The target is an ABC transporter ATP-binding protein from Cytophagales, possibly a single domain of it: MFRIELHQLGKRFNKEVIFKGLDYEFESGRSYALTGPNGSGKSTLLQIISGFTLPTDGKVKYSYNEREVEAENVFKHLAIATPYMELIEAFTLYELLDFHFKFRVPREGYSIDTVMETAYLSNARNKYVKNFSSGMKQRVKLALAFYSQSEIVLLDEPTTNLDRQGMDWYQEQLLTLGPCLTIIASNQQAEYEKCSNVLSISDYK

The starting binder is a nanobody, numbered sequentially along its chain: QVQLQESGGGLVQPGGSLRLSCAASGSISSIKYMGWYRQPPGKQREWVATINGKDITVYADSVKGRFAISRDNAKNTVYLQMNDLKPEDTAVYYCNANARFGTSWGQGTQVTVSS

Modelled complex:
């Protein structure tokens, strides 16, 4: 069971305050939306939560099974999808998944074949990623996050470039993350409408 | 943010060897995998090799058996050992770090293979 606590958290870039005085708690088995306009600090807060960026003020405390986890070790528990991730475009879909799952353990019950089937990508098995549409690339990024074994799932603007079928698929897969601590950075209600909790970044400006 | 610095390029005769280095600093824990790309004169940049955090490696067909990618975690450095170099390997070689919140590139190091 993972717990993430934000204590009087603040972040500034030069003179610009992104947010300040943020007190909040995230815990396993729940889903949370970070909301606000583009540029409001949603991705910045995700980066701080993931341990990849330091806050300017305050602190983040991470606990796994009631034991404190150092920020530099949090990445071992994360699966992340962001629009800024790049795929190795020289790979076919199969090569990409094979490479990834030699590095990350698949979520229980998944293999490379079932990942492709569940993501509706089996027809692209031998297609090079460089020839994927932006929607297909987004679907692959989401699949890597959904089907990698992790305790924490972080999604940044997850339905960017998805069509309606992709959105429906996303919403169905999101429900399969039951025991995970899930955090979604979004400015579109459809991306987070099933979240149990909403944190508006604007409230901490 | 991840910063990358390449070194080890130079002039070498066909059949020779070079070892490129890429030192990473900054947000190292955010890196998923690192790799090498190259840009031959007048051509587009092309992928060469990639290594992940469990030392799983993959190579472009044009370099398999001649090039070896490896890493030294203590130094946060990735290497490209290039053997049996050919004139067509002449290029600017770029190190790449694919991180969870973005991709970083080095400034490149020139490798010239000339008879």
């Amino acid at each position: 069971m993972f717990r993430i606590e934000l204590h009087q958290l603040g972040k500034r870039f030069n003179k610009e305050v992104i947010f300040k005085g943020l007190d909040y708690e995230f815990e396993s088995g729940r889903s949370y939306a970070l909301t606000g306009p583009n540029g409001s600090g949603k991705s910045t807060l995700l980066q701080i939560i993931s341990g990849f960026t330091l806050p300017t003020d305050g602190k983040v405390k991470y606990s796994y099974n009631e034991r404190e986890v150092e920020a530099e070790n949090v990445f071992k528990h994360l699966a992340i999808a962001t629009p800024y991730m790049e795929l190795i475009e020289a790979f076919t879909l199969y090569e990409l998944l094979d490479f990834h799952f030699k590095f990350r353990v698949p979520r229980e019950g998944y293999s490379i074949d079932t990942v492709m089937e569940t993501a509706y990508l089996s027809n692209a098995r031998n297609k090079y990623v460089k020839n994927f549409s932006s929607g297909m690339k987004q679907r692959v990024k989401l699949a890597l996050a959904f089907y990698s074994q992790s305790e924490i799932v972080l999604l940044d603007e997850p339905t960017t470039n998805l069509d309606r079928q992709g959105m429906d698929w996303y919403q169905e897969q999101l429900l399969t993350l039951g025991p995970c601590l899930t955090i979604i950075a979004s400015n579109q209600q459809a991306e987070y409408e099933k979240c149990s909790n909403v944190l508006s970044i604007s409230d901490y400006k | 943010q991840v910063q990358l610095q390449e070194s080890g390029g130079g002039l070498v005769q066909p059949g020779g060897s070079l070892r490129l280095s890429c030192a990473a600093s900054g947000s190292i824990s955010s890196i998923k995998y690192m790799g090498w790309y190259r840009q031959p004169p007048g051509k587009q940049r092309e992928w060469v090799a990639t290594i992940n955090g469990k030392d799983i490696t993959v190579y472009a067909d044009s370099v398999k058996g001649r090039f070896a990618i490896s890493r030294d975690n203590a130094k946060n450095t990735v290497y490209l050992q290039m053997n049996d170099l050919k004139p067509e390997d002449t290029a600017v070689y770029y190190c790449n770090a694919n991180a969870r919140f973005g991709t970083s590139w080095g400034q490149g190091t020139q490798v010239t293979v000339s008879s």

The site is largely hydrophobic. The nanobody's CDR2 lies against the target's helical F99, K102 and F103, while Y33, T50 and the framework residue W47 cover target I88, A90, F91 and F99 between them. CDR3 reaches target L46, Q47, F52, I80, T82 and E86, and CDR1 also meets F52. All structures, and all judgements of whether binding rises or falls, are computed rather than measured.

The first design makes the substitution V58K in CDR2, where the valine rests against target F91 and F99. Compared with the starting nanobody, it shows a large gain in predicted affinity. The lysine keeps both aromatic contacts and adds a salt bridge to target E95. It probably suits the position because its hydrocarbon stem can lie along the rings while its charged tip reaches the acid. This design becomes the running best.

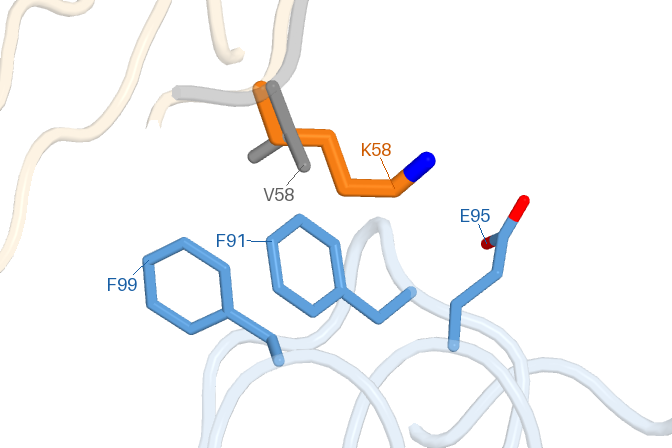
V58K beside target F91, E95 and F99, with the old side chain in gray, the new in orange and target residues in blue. Only one of the repeated predictions is pictured each time, with dashes for its possible hydrogen bonds; a bond that most other predictions lack is treated as absent in the text.

The next design pairs S29L, at a CDR1 serine touching target F75, with I51L, at a CDR2 residue that only grazes target F99. The modelled hold on the target is tighter. L29 spreads across target F52, E72 and F75, L51 remains marginal, and binder K32 gains a hydrogen bond to target H100. The added hydrophobic contact is a plausible cause, although neither substitution is tested alone. Both are carried forward.

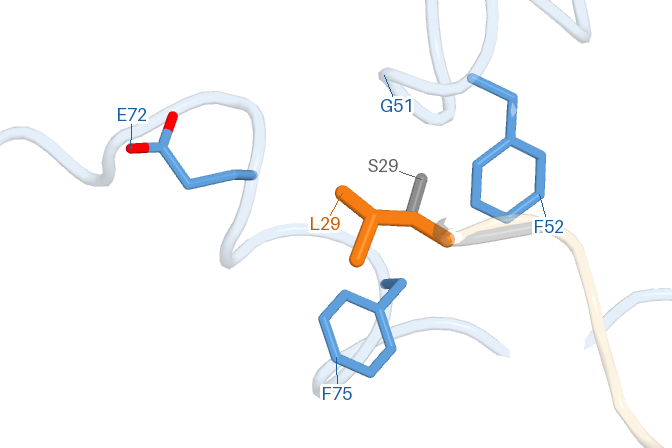
S29L with target F52, E72 and F75.

L29R replaces that new leucine, and N52D alters a CDR2 asparagine that lies against target F99 and F103 and hydrogen-bonds to the F99 backbone. The pair is a large predicted setback. No reliable pose emerges, so new contacts cannot be described. Both substitutions bring charge next to aromatic rings, and aspartate lacks the side-chain hydrogen-bond donor of asparagine, so either could be responsible.

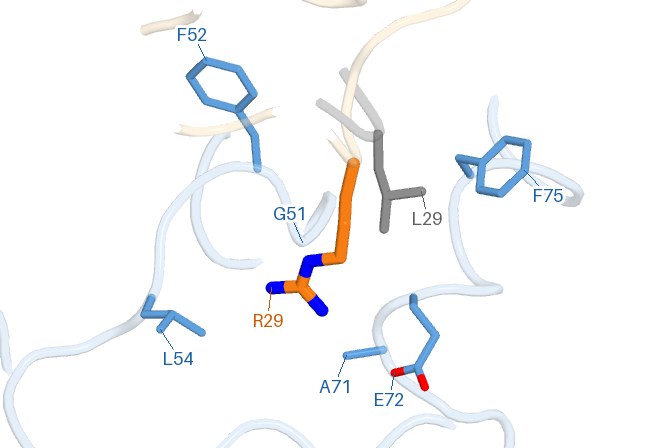
L29R with target F52, E72 and F75.

S27Y enlarges a CDR1 serine that brushes target F52, while K32L removes the lysine bonded to target H100. The computed consequence for complex formation is a loss. Y27 settles against target F52 and L32 against F103, but binder L29 leaves F52. Even new hydrogen bonds, from Y33 to target H100 and from T103 to the target E86 backbone, apparently do not compensate.

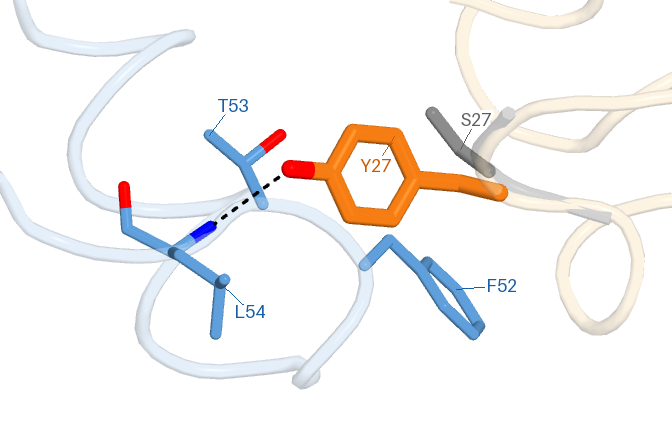
S27Y with target F52, T53 and L54.

K54Y changes a CDR2 lysine resting on target F103, and A99Y a CDR3 alanine in faint contact with target M85. Swapping in both tyrosines is expected to leave a much weaker binder. Y54 still meets target F103 and Y99 reaches F52, but binder L29 loses its contacts with F52, E72 and F75, while S30 picks up F75. The added bulk may displace CDR1.

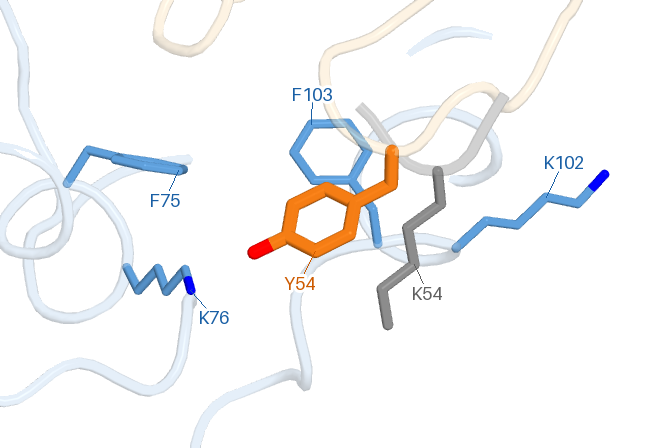
K54Y with target F75, K102 and F103.

Y33R replaces the tyrosine covering target I88 and F99. It comes with R100K, at a CDR3 arginine that lies on target F52 and I80, near the like-charged R104, and bonds through its backbone to T82. The combination appears strongly detrimental to predicted binding. The complex cannot be placed with confidence. Exchanging a ring for a charge on a hydrophobic patch makes Y33R the likelier cause, though the two are not separated.

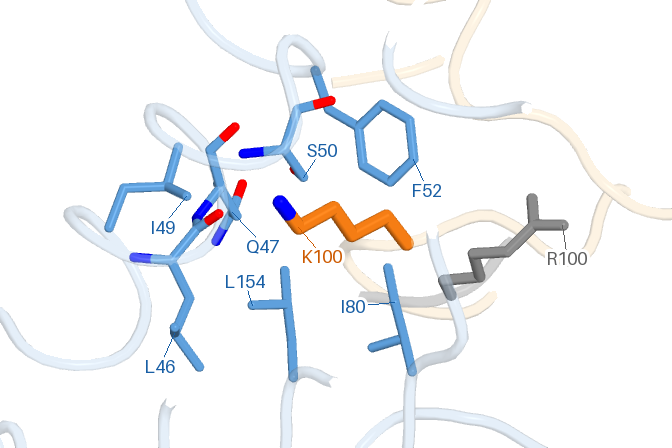
R100K, laid onto the earlier design's pose, with target F52, I80 and their neighbours.

L29T shortens the leucine on target F52, E72 and F75, and K58D reverses the charge paired with target E95. Relative to the running best, computed affinity falls sharply. Again there is no trustworthy pose. An aspartate would be expected to repel E95 and cover target F91 and F99 poorly, and the smaller threonine may add to the loss.

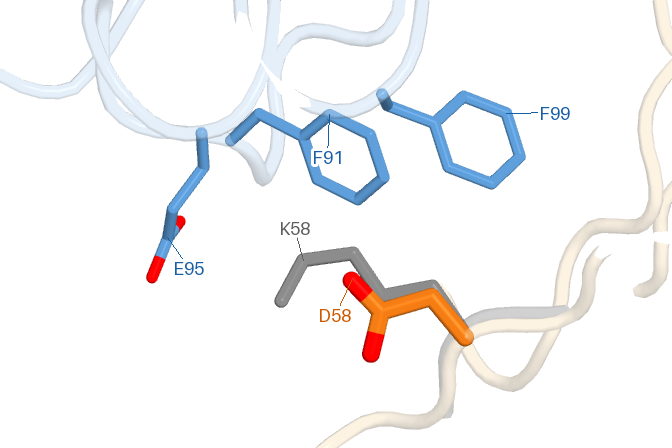
K58D with target F91, E95 and F99.

R100Y replaces the arginine near target R104, and T103P a CDR3 threonine lying against target E86. Together they tighten the predicted hold. Y100 retains target F52, I80 and the backbone bond to T82, and adds M85, while P103 stays against E86. Elsewhere binder W47 gains target I88, S30 moves from F52 to F75, and L29 gives up F52 and E72. Relief of charge repulsion and a loop stiffened by proline are both possible explanations. This design is the new running best.

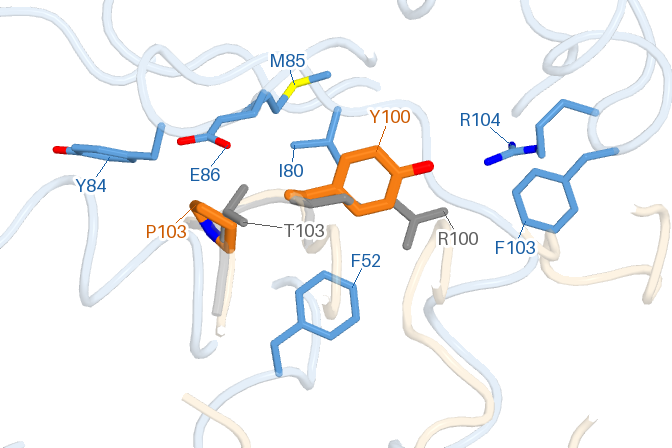
R100Y and T103P with target F52, I80, M85, E86 and R104.

K32S and Y33G shrink adjacent CDR1 residues, the lysine now resting on target F103 and the tyrosine on I88 and F99. The prediction is a severe setback. S32 still reaches target F103, but G33 makes no lasting contact. The likeliest reason is the gap left over the hydrophobic patch by removing the ring.

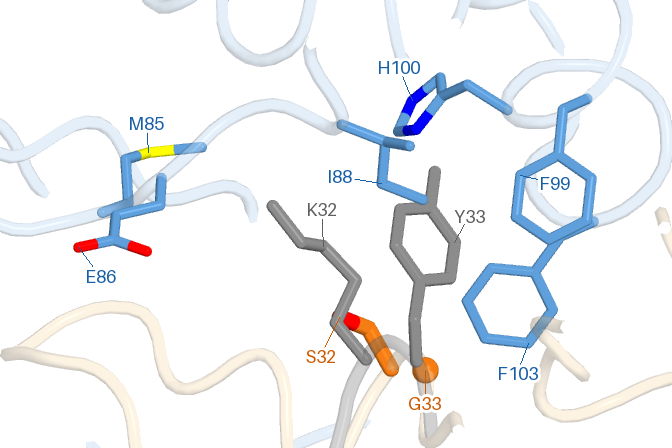
K32S and Y33G with target I88, F99, H100 and F103.

G53L adds a side chain where CDR2 skims target F103, and F101S removes a CDR3 ring set among target L46, Q47, F52 and T82. Complex formation is computed to suffer. L53 does pack against target F103, but S101 only grazes Q47 and Y84, and binder W47 loses I88. The new leucine contact seems insufficient to offset the vacated space.

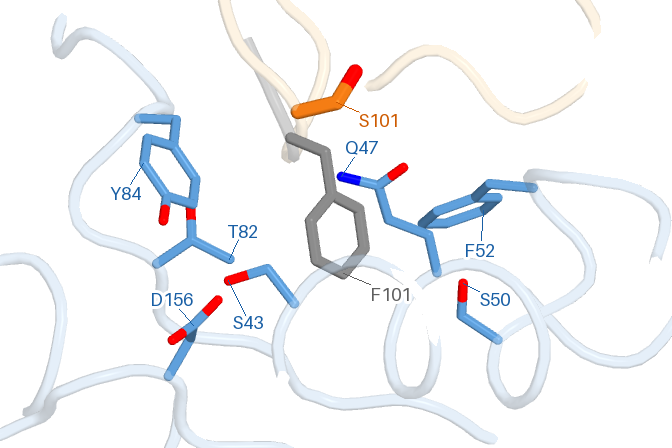
F101S with target Q47, F52, T82 and Y84.

K32R alters the lysine on target F103, and Y100F removes the hydroxyl from the ring on target F52, I80 and M85. These substitutions are expected to leave an about equally good binder. R32 shifts to target M85, while F100 reproduces the tyrosine's contacts, including the backbone bond, which suggests that the hydroxyl is dispensable. The running best is unchanged.

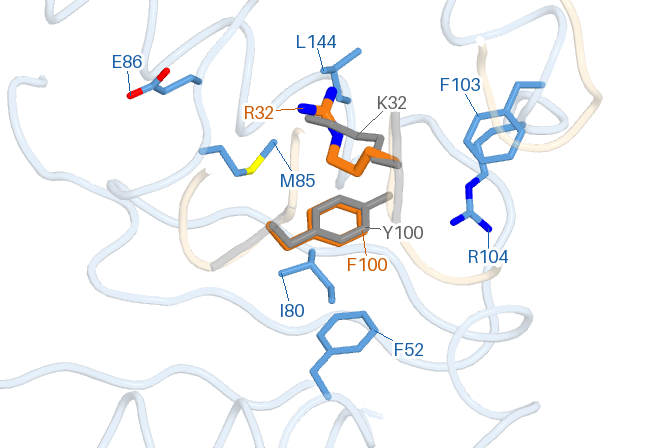
K32R and Y100F with target F52, I80, M85 and F103.

F101L puts an aliphatic side chain in place of the ring among target L46, Q47, F52 and T82, and G102Y enlarges a glycine just touching target Y84. In the model, the pair appears highly detrimental. L101 keeps only target Q47, and although Y102 lies against Y84, binder Y100 loses both M85 and its backbone bond to T82. Leucine may fill the space poorly, or the loop may need glycine's flexibility.

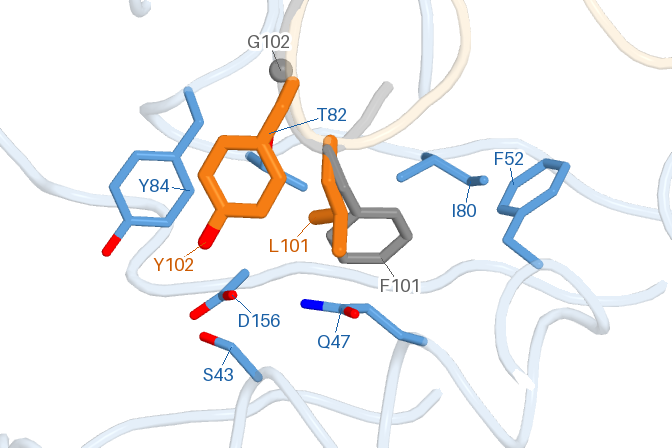
F101L and G102Y with target Q47, F52, T82 and Y84.

L51Y enlarges the leucine at the fringe of target F99, and K58G removes the side chain spanning target F91, E95 and F99. This binder has lower predicted affinity than the running best. Y51 finds no steady partner, and G58 merely brushes target F99. CDR1 regains contacts with target F52 and E72, but these probably cannot replace the salt bridge and the packing around it.

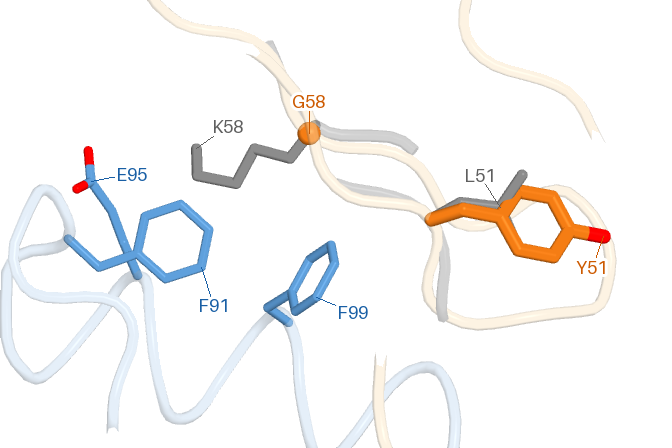
L51Y and K58G with target F91, E95 and F99.

L51V, made alone, shortens the same leucine near target F99. The computed hold is neither appreciably tighter nor looser. The valine has no persistent contact with the target, so the leucine's faint touch seems to contribute little. The running best keeps L51.

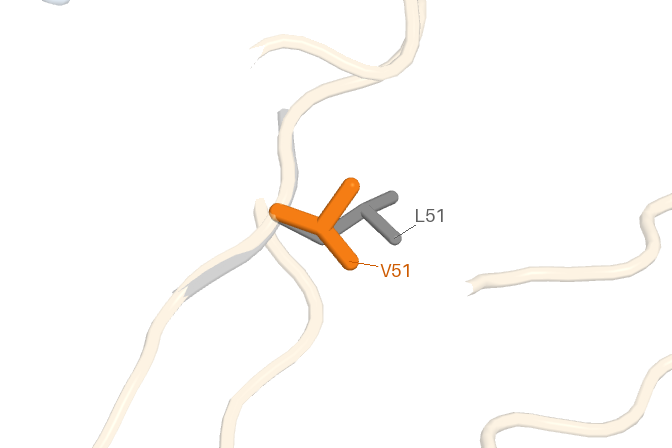
L51V, with no target residue close enough to be drawn.

S30D introduces an acid at the serine on target F75, and I56L reshapes a CDR2 side chain lying on target F99 and K102. The change is predicted to be roughly neutral. D30 moves to target F52 and L56 preserves both contacts. Binder S27 also bonds to the target F52 backbone and L29 regains F52 and E72, so CDR1 can apparently rearrange with little net effect. Neither substitution is kept.

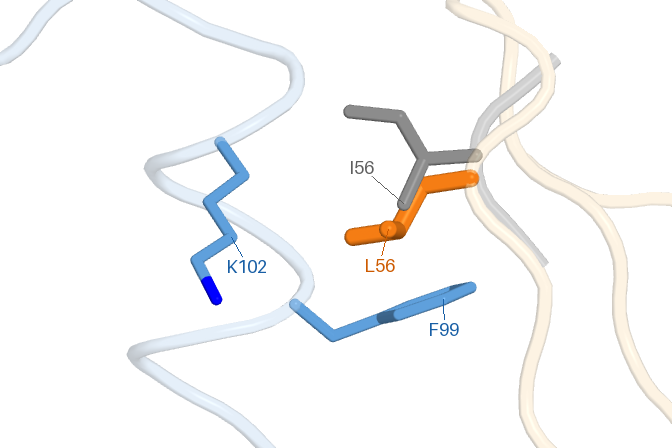
I56L with target F99 and K102.

I56V trims a methyl group from the isoleucine on target F99 and K102. It makes essentially no difference to modelled complex formation. Valine reaches both residues, so the extra carbon is probably unnecessary, and the running best stands.

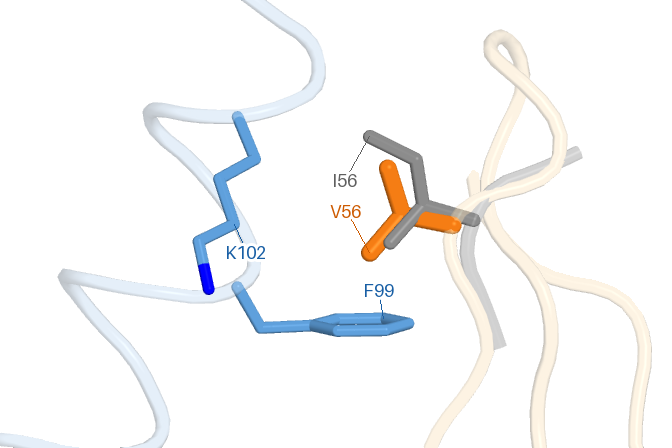
I56V with target F99 and K102.

I56A cuts that isoleucine back further, and Y100S removes the ring from target F52, I80 and M85. The result is predicted to bind about as well as the running best. A56 retains only target K102, and S100 keeps I80 and the backbone bond to T82. Binder Q1 picks up target F52 and F101 picks up I80, while W47 loses I88. The contacts do not fully explain this tolerance, but a ring at binder position 100 appears not to be essential.

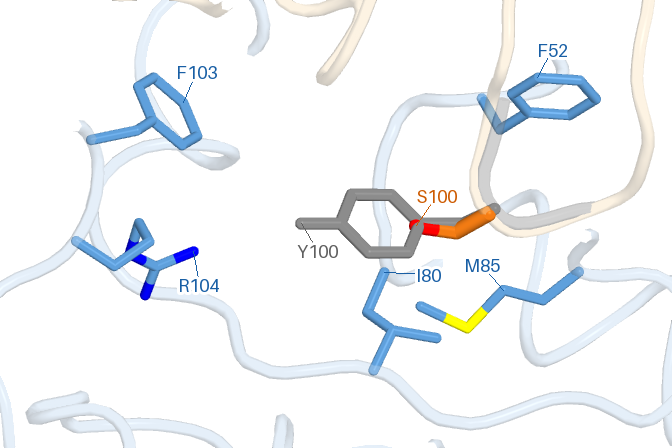
Y100S with target F52, I80, M85 and R104.

The best design overall therefore carries S29L, I51L, V58K, R100Y and T103P. It has a confidently modelled interface and is predicted to bind far better than the starting nanobody. Its sequence is: QVQLQESGGGLVQPGGSLRLSCAASGSILSIKYMGWYRQPPGKQREWVATLNGKDITKYADSVKGRFAISRDNAKNTVYLQMNDLKPEDTAVYYCNANAYFGPSWGQGTQVTVSS

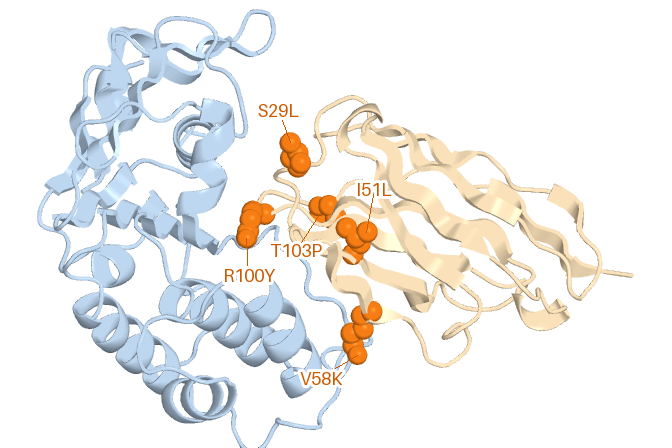
The whole final complex, with the target in pale blue, the binder in pale orange and the side chains that differ from the start as orange spheres.

Against this target, the predictions favor hydrophobic coverage reinforced by a well-placed charge. The clearest preference is for lysine at binder position 58, lying across target F91 and F99 and pairing with E95. They also favor keeping the aromatic Y33 on target I88 and F99, and F101 among L46, Q47, F52 and T82, although the evidence for both comes from paired substitutions. Binder W47, T50 and N52 complete the cover around target F91 and F99, and N98 bonds to the E86 backbone.

At binder position 100, the predictions favor an uncharged residue that preserves the backbone bond to target T82, with tyrosine, phenylalanine and serine all accommodated alongside P103. Position 56 accepts aliphatic side chains from alanine to leucine, and position 51 accepts leucine or valine. Leucine at 29 belongs to an improving pair, but its contacts vary between models.

The predictions argue against an acid or glycine at binder position 58 and against losing the rings at 33 or 101. They also disfavor the pairs that put charge at 29 and 52, or tyrosine at 27, 54, 99 or 102. In those tyrosine designs, a new local contact comes with the loss of established ones nearby.